# Tuning a nanobody against a Streptomyces RelE family toxin

The target is a RelE family toxin from a type II toxin-antitoxin system of an unclassified Streptomyces. The site is mainly a face of beta strands, where aromatic side chains lie among arginines and a few acidic residues.

Target sequence: MNYTIVWHIDALRALRRFADDDPDGVKDVRAAVAALALDARPPGSYAYGPDYARLRIGAYRVTYEINAGQLTITAFHLGRVG

Starting nanobody (VHH): EVQLVESGGGLVQPGGSLRLSCAASGRSFSSLNYGWFRQAPGKGRELVASIFSYKDKTYYPDSVEGRFTISRDNAKRMVYLQMNSLRAEDTAVYYCAANDFDLEPDEEDYWGQGTQVTVSS

The two are predicted to dock like this:
């Protein structure tokens, strides 16, 4: 089952801001979020009930919604340690 | 940056209710995720409620199912935790947190100082 990945504008703005000073880390974030299309709950993800989760990618944290009815994952928050 | 100040803790009998408040100051109140954590003596912090910026979705672990309700008021810049049907095991210091609030807090997480809730007969 393949999910469609959608970036909410707030997360997309954060991604662009982080790309200014850490393009390699952002590349890793993009790749990890894209991979959610094939596995919405990979190792290292944290679940907030059945449909919200968070994934750590190095220093980055992305929070996302899993909408199984529409086969859509929406990344709505991106943060970074340090 | 965001500063968070909790209030509303106290002593209550089993079966009672309390409402905790978290006043947020600083920028970007409505775009942040918020949560309440608790920590009993000698134990780690435990998430008890979340409210996410996206769709105001809420989350509660099974231990507080149906008893606790998180809400927020964007105009007043307040986050609330309504606690009903309190039990002795709910005794803890309760913390308001913002941003990326999990068991491994980072530099962009914001935490309040905590408010004590004691449930005792």
């Amino acid at each position: 089952m393949n999910y469609t990945i959608v970036w909410h504008i707030d997360a997309l703005r954060a991604l662009r801001r982080f790309a200014d000073d850490d393009p390699d880390g952002v590349k890793d974030v993009r790749a990890a979020v894209a991979a959610l299309a094939l596995d919405a709950r990979p190792p290292g993800s944290y679940a907030y009930g059945p449909d919200y989760a968070r994934l750590r990618i190095g220093a980055y944290r992305v929070t996302y919604e899993i909408n199984a009815g529409q086969l859509t994952i929406t990344a709505f928050h991106l943060g970074r340690v340090g | 940056e965001v500063q968070l100040v909790e209030s509303g803790g106290g002593l209550v009998q089993p079966g009672g209710s309390l409402r905790l408040s978290c006043a947020a100051s600083g920028r970007s109140f409505s775009s942040l995720n918020y949560g309440w954590f608790r920590q009993a003596p000698g134990k780690g912090r435990e998430l008890v409620a979340s409210i996410f910026s996206y769709k105001d979705k809420t989350y509660y672990p099974d231990s507080v199912e149906g008893r606790f309700t998180i809400s927020r008021d964007n105009a007043k810049r307040m986050v609330y935790l309504q606690m009903n049907s309190l039990r002795a095991e709910d005794t803890a210091v309760y913390y308001c947190a913002a941003n990326d609030f999990d068991l491994e807090p980072d530099e962009e997480d914001y935490w309040g100082q905590g408010t004590q809730v004691t449930v005792s007969s």

Residues are numbered sequentially along each chain, without an antibody numbering scheme. All structures and effects here are a model's predictions, and none has been measured.

At the start, the binder's CDR2 covers the target's Y48, Y52 and F76 and forms salt bridges with its D51 and E65. The acidic CDR3 meets the target's R54, R61, R80 and V81. Each mutant is built on and compared with the reference, the best design so far, which is initially the starting nanobody.

## N33S/L103I/E104D/E108D

The N33S/L103I/E104D/E108D change is predicted to hurt binding. Of these binder residues, only E108 has a substantial contact, against the target's R80. Aspartate keeps the charge but shortens the reach, which may matter. The mutant has no reliable pose, however, so the cause stays open.

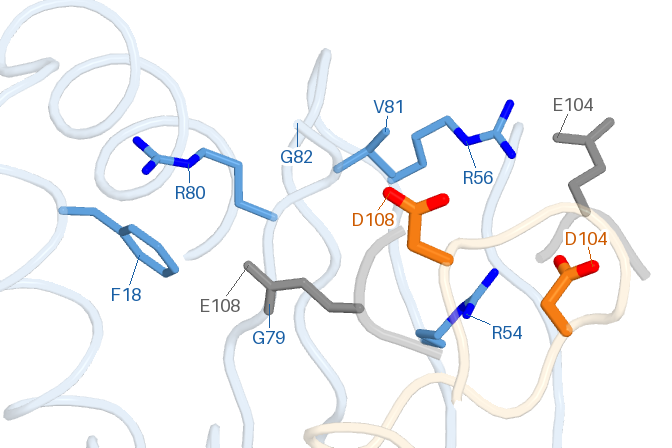
E108D and E104D laid onto the reference pose near the target's R56, R80 and V81, with old side chains gray, new ones orange and target residues blue. Each close-up shows one of several predicted models, with close polar atoms joined by dashes; the discussion ignores those that don't recur across predictions.

## N33D/S53N/Y54F/D100A

Here's my read on N33D/S53N/Y54F/D100A: probably a loss in predicted affinity. The binder's N33 and S53 only graze the target's F76. Y54F takes the hydroxyl off a ring lying against the target's H8, E65, T74 and F76, while D100A removes a salt bridge to the target's R54. The model cannot place this mutant with confidence, and no single swap can be blamed.

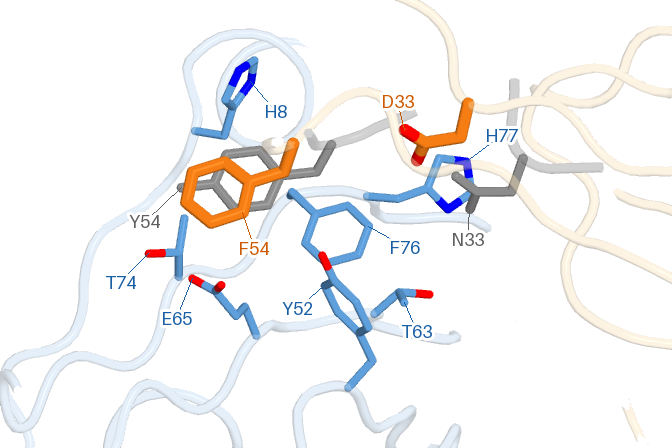
Y54F and N33D beside the target's H8, E65, T74, F76 and H77.

## F101L/D106E

If you make F101L/D106E in this binder, predicted binding goes down. In the reference, the binder's F101 brushes the target's Y48 and R54, and its D106 rests on the target's V81. One swap removes a ring and the other lengthens an acid. With such light contacts before and an uncertain pose after, the loss is unexplained.

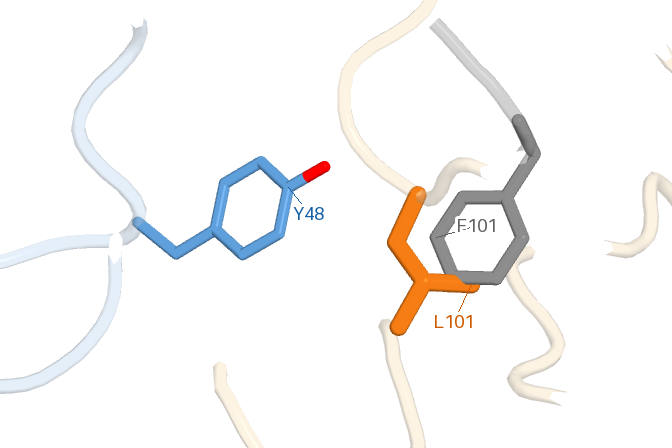
F101L next to the target's Y48.

## Y54I/K55R

The Y54I/K55R change is expected to weaken binding. Isoleucine replaces the broad CDR2 ring with a compact, branched side chain. Arginine keeps the positive charge that the binder's K55 offers the target's E65. Both seem chemically reasonable, but no dependable pose emerges to show what goes amiss.

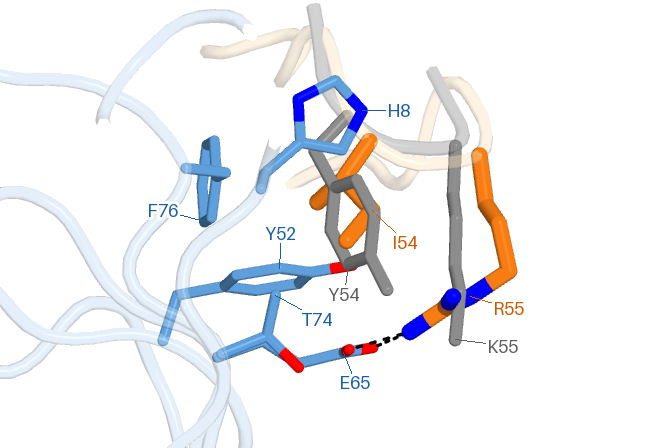
Y54I and K55R with the target's H8, Y52, E65, T74 and F76.

## D100E/D102Y/D106V/E108Q

My read on D100E/D102Y/D106V/E108Q is a probable drop in computed affinity. The binder's D100 and D102 both form salt bridges with the target's R54. This mutant lengthens the first, makes the second aromatic and neutralizes two more CDR3 acids. Its pose is unresolved, but losing so much negative charge plausibly suits an arginine-rich surface poorly.

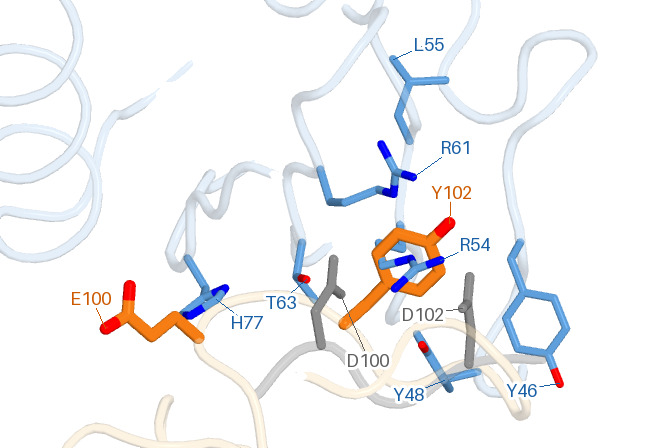
D102Y and D100E laid onto the reference pose near the target's Y48, R54 and R61.

## K55R/D100A

Make K55R/D100A in this binder, and predicted binding goes up sharply. The binder's R55 keeps the salt bridge to the target's E65. Its A100 has no lasting contact, giving up the aspartate's hold on the target's R54 and R61. Next door, though, the binder's F101 now packs against the target's R54, T63 and H77.

There are costs: the binder's K57 loses its salt bridge to the target's D51, and its F52 and D102 lose some packing. One reading is that removing the acid lets the F101 ring settle in, a worthwhile trade for an exposed salt bridge. Each swap has already appeared in a losing mutant, so context matters and neither earns the credit alone. This mutant becomes the reference.

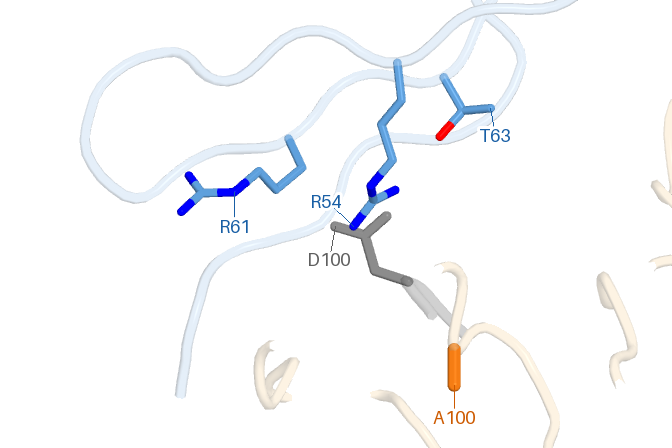
D100A beside the target's R54, R61 and T63.

## Y54F/N99I/F101Y/E107S

The Y54F/N99I/F101Y/E107S change is predicted to hurt binding badly. In the reference, the binder's E107 grips the target's R80 through packing, a salt bridge and a hydrogen bond between backbones. Serine cannot supply that charge. The other swaps remove a hydroxyl in CDR2, add one to the newly seated F101 ring and put a hydrophobic residue near the target's H77. No trustworthy pose is available to separate their effects.

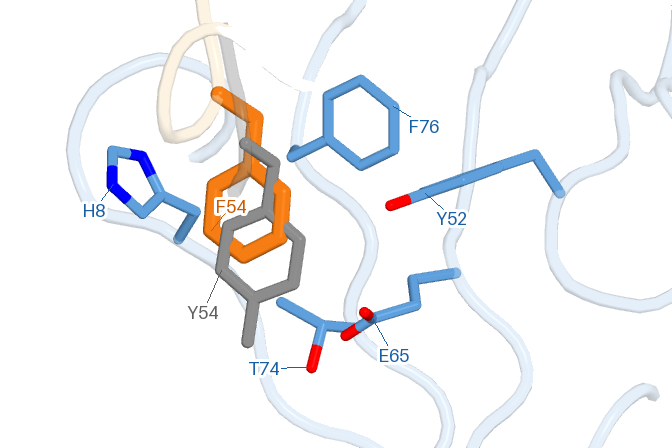
Y54F among the target's H8, Y52, E65, T74 and F76.

## R55K/Y59L/D102S/E104F

Here's my read on R55K/Y59L/D102S/E104F: probably a large loss in predicted affinity. Lysine still pairs with the target's E65, and the binder's L59 still touches the target's Y48. But D102S and E104F remove salt bridges to the target's R54 and R61. The serine bonds to the backbone of the target's R80 instead, and the phenylalanine makes little contact.

The pose shifts, pulling the binder's F52 off the target's Y48 and Y52 and onto H77. New hydrogen bonds to the target's D10 and E65 apparently do not compensate.

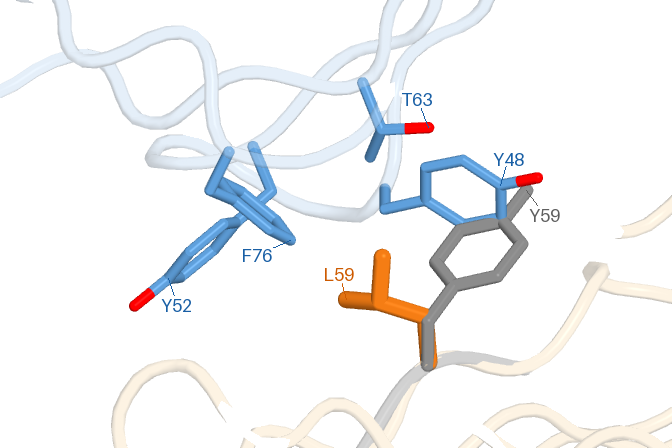
Y59L near the target's Y48, Y52, T63 and F76, with the old binder laid onto the new pose.

## N33D/Y54I/D56G/L103G

If you make N33D/Y54I/D56G/L103G in this binder, modelled binding goes up. The binder's D33 packs against the target's F76, which asparagine only skimmed. Its I54 no longer reaches the target's H8, but keeps the backbone hydrogen bond to Y52 and the packing on E65, T74 and F76. A ring therefore seems unnecessary here.

The glycines replace residues with no stable contact and may help the loops adjust. The binder's K57 regains its salt bridge to the target's D51, and its N99 gains a backbone hydrogen bond to the target's H77, while its P105 loses one to the target's G82. N33D and Y54I each appeared in an earlier loss, so the gain belongs to the combination, which becomes the reference.

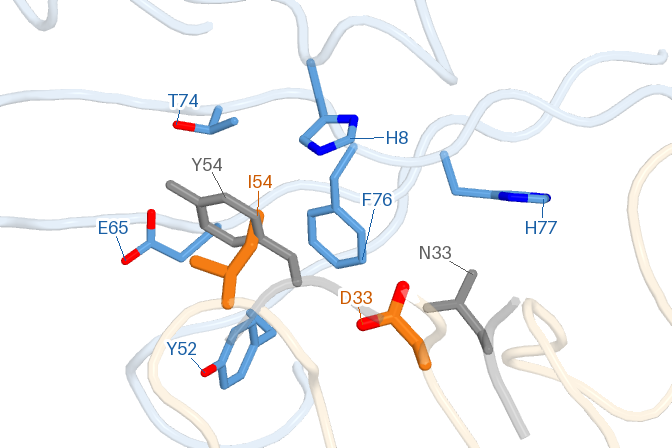
Y54I and N33D with the target's Y52, E65, T74, F76 and H77.

## I54Y/N99S/D102V/D106A

The I54Y/N99S/D102V/D106A change is expected to weaken binding greatly. It restores the CDR2 tyrosine and shortens the residue lying on the target's H77. It also removes two binder aspartates that both form salt bridges with the target's R54. Leaving that arginine without these partners is a plausible cause, though the pose is too uncertain to confirm it.

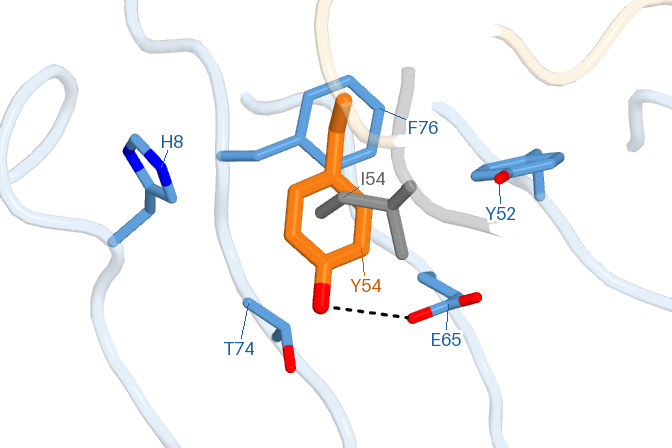
I54Y beside the target's H8, Y52, E65, T74 and F76.

## I54L/R55Q/D102S/D106I

My read on I54L/R55Q/D102S/D106I is a probable steep fall in computed affinity. The binder's L54 loses contact with the target's T74, and its Q55 offers the target's E65 a hydrogen bond in place of a salt bridge. Its I106 still lies along the target's G79, R80 and V81, but neither I106 nor S102 can balance the charge of the target's R54. The binder's E108 also slips off the target's F18 and G79. Much of the packing survives, which suggests that the lost charge pairs matter.

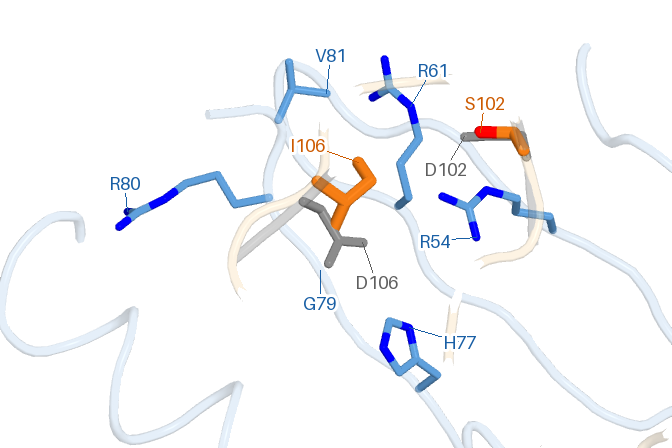
D106I and D102S near the target's R54, G79, R80 and V81.

## N99D/E104D

Make N99D/E104D in this binder, and predicted binding goes down sharply. N99D puts a charge where a neutral amide lies against the target's H77. E104D shortens the side chain that reaches the target's R61 and V81. The model finds no convincing pose, so either or both could be responsible. Extra negative charge is evidently no guarantee of a gain.

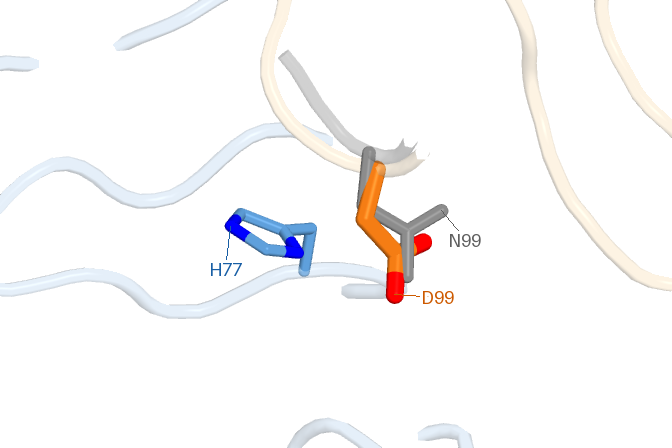
N99D laid onto the reference pose beside the target's H77.

## D33S/R55K/G56D/E108Y

The D33S/R55K/G56D/E108Y change is predicted to hurt binding severely. The binder's S33 and K55 make only faint contact with the target's F76 and E65, respectively, and its D56 finds no steady partner. Its Y108 keeps the packing on the target's F18 but loses the glutamate's salt bridge to R17. Contacts with the target's D51, H77 and V81 also thin out, suggesting a general loosening.

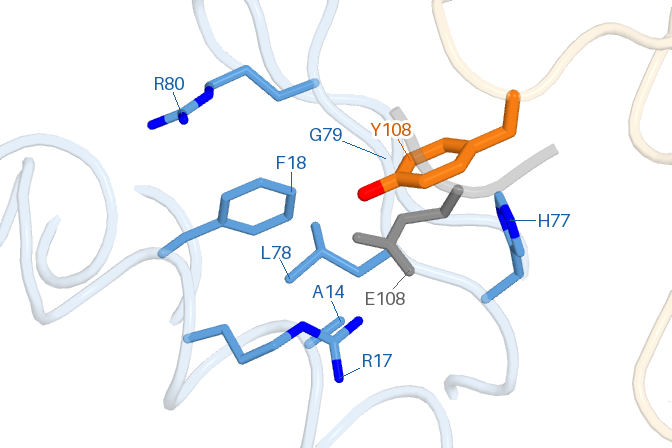
E108Y near the target's A14, R17, F18 and G79.

## K57R/N99H/F101Y/P105I

Here's my read on K57R/N99H/F101Y/P105I: probably a loss in predicted affinity. The binder's R57 keeps the salt bridge to the target's D51 and adds a backbone hydrogen bond to Y52. Its Y101 retains the phenylalanine's contacts and also packs on the target's Y48, while its I105 stays peripheral. Its H99 touches the target's H77 without the earlier hydrogen bond. That lost bond, a crowded hydroxyl or a floppier loop without proline might contribute, but the contacts do not clearly explain the decline.

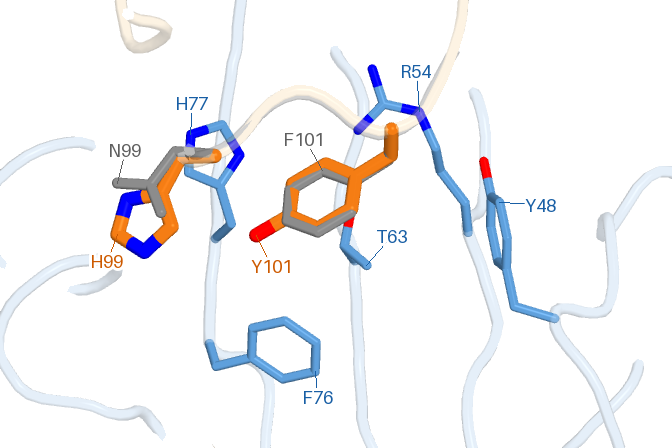
F101Y and N99H with the target's Y48, R54, T63, F76 and H77.

## R55L/K57M/E107Y/E108D

If you make R55L/K57M/E107Y/E108D in this binder, modelled binding drops a long way. The two CDR2 swaps remove salt bridges to the target's E65 and D51. The binder's Y107 packs on the target's F18 and R80 and keeps its backbone bond, but has no charge for R80. Its shorter D108 scarcely reaches the target's R17. Hydrophobic contact appears to be a poor substitute for these charge pairs.

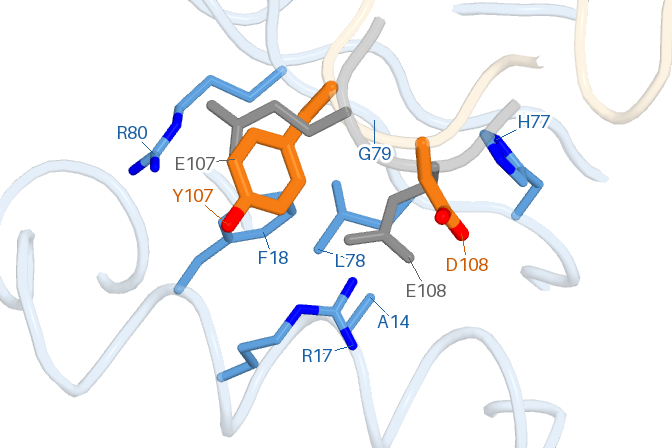
E107Y and E108D near the target's R17, F18, G79 and R80.

## Y59K/F101L/E107D/E108R

The Y59K/F101L/E107D/E108R change is expected to weaken binding substantially. It removes the binder's rings at 59 and 101, shortens the acid paired with the target's R80 and puts a positive charge opposite the target's R17. Lost packing and repulsion are both plausible, but the mutant cannot be placed reliably enough to tell.

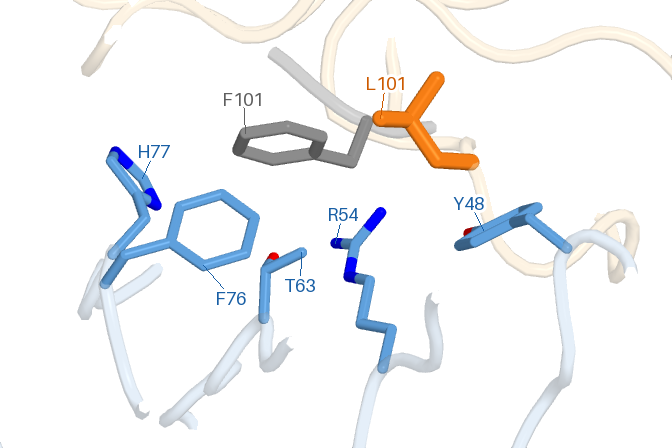
F101L among the target's Y48, R54, T63, F76 and H77.

## The resulting design

The best design carries N33D/Y54I/K55R/D56G/D100A/L103G. It has a confidently modelled interface and is predicted to bind far better than the starting nanobody.

Final sequence: EVQLVESGGGLVQPGGSLRLSCAASGRSFSSLDYGWFRQAPGKGRELVASIFSIRGKTYYPDSVEGRFTISRDNAKRMVYLQMNSLRAEDTAVYYCAANAFDGEPDEEDYWGQGTQVTVSS

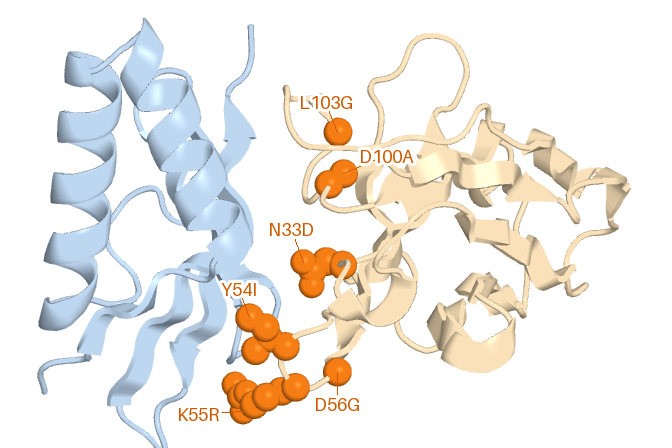
The final complex, with the target pale blue, the binder pale orange and the side chains that differ from the start as orange spheres.

## What this target wants

Every mutant combines several swaps, so preferences at single positions are inferences.

The predictions favor a hydrophobic center. The binder's L47, F52 and Y59 cover the target's Y48, and its D33, F52, I54 and F101 gather around the target's F76. Phenylalanine is the favored residue at 101, where it also meets the target's R54, T63 and H77. Neutral N99 suits the target's H77, and the binder can be small at 56, 100 and 103.

Around that center, the predictions favor matched charges. In CDR2, R55 and K57 face the target's E65 and D51. In CDR3, D102 and D106 share the target's R54, while E104, E107 and E108 reach the target's R61, R80 and R17, respectively.

The models argue against neutralizing or reversing these charges, shortening the glutamates, or replacing N99 or F101. The original D100 is the instructive exception: its salt bridge is lost in a much improved mutant where the neighboring ring packs more fully.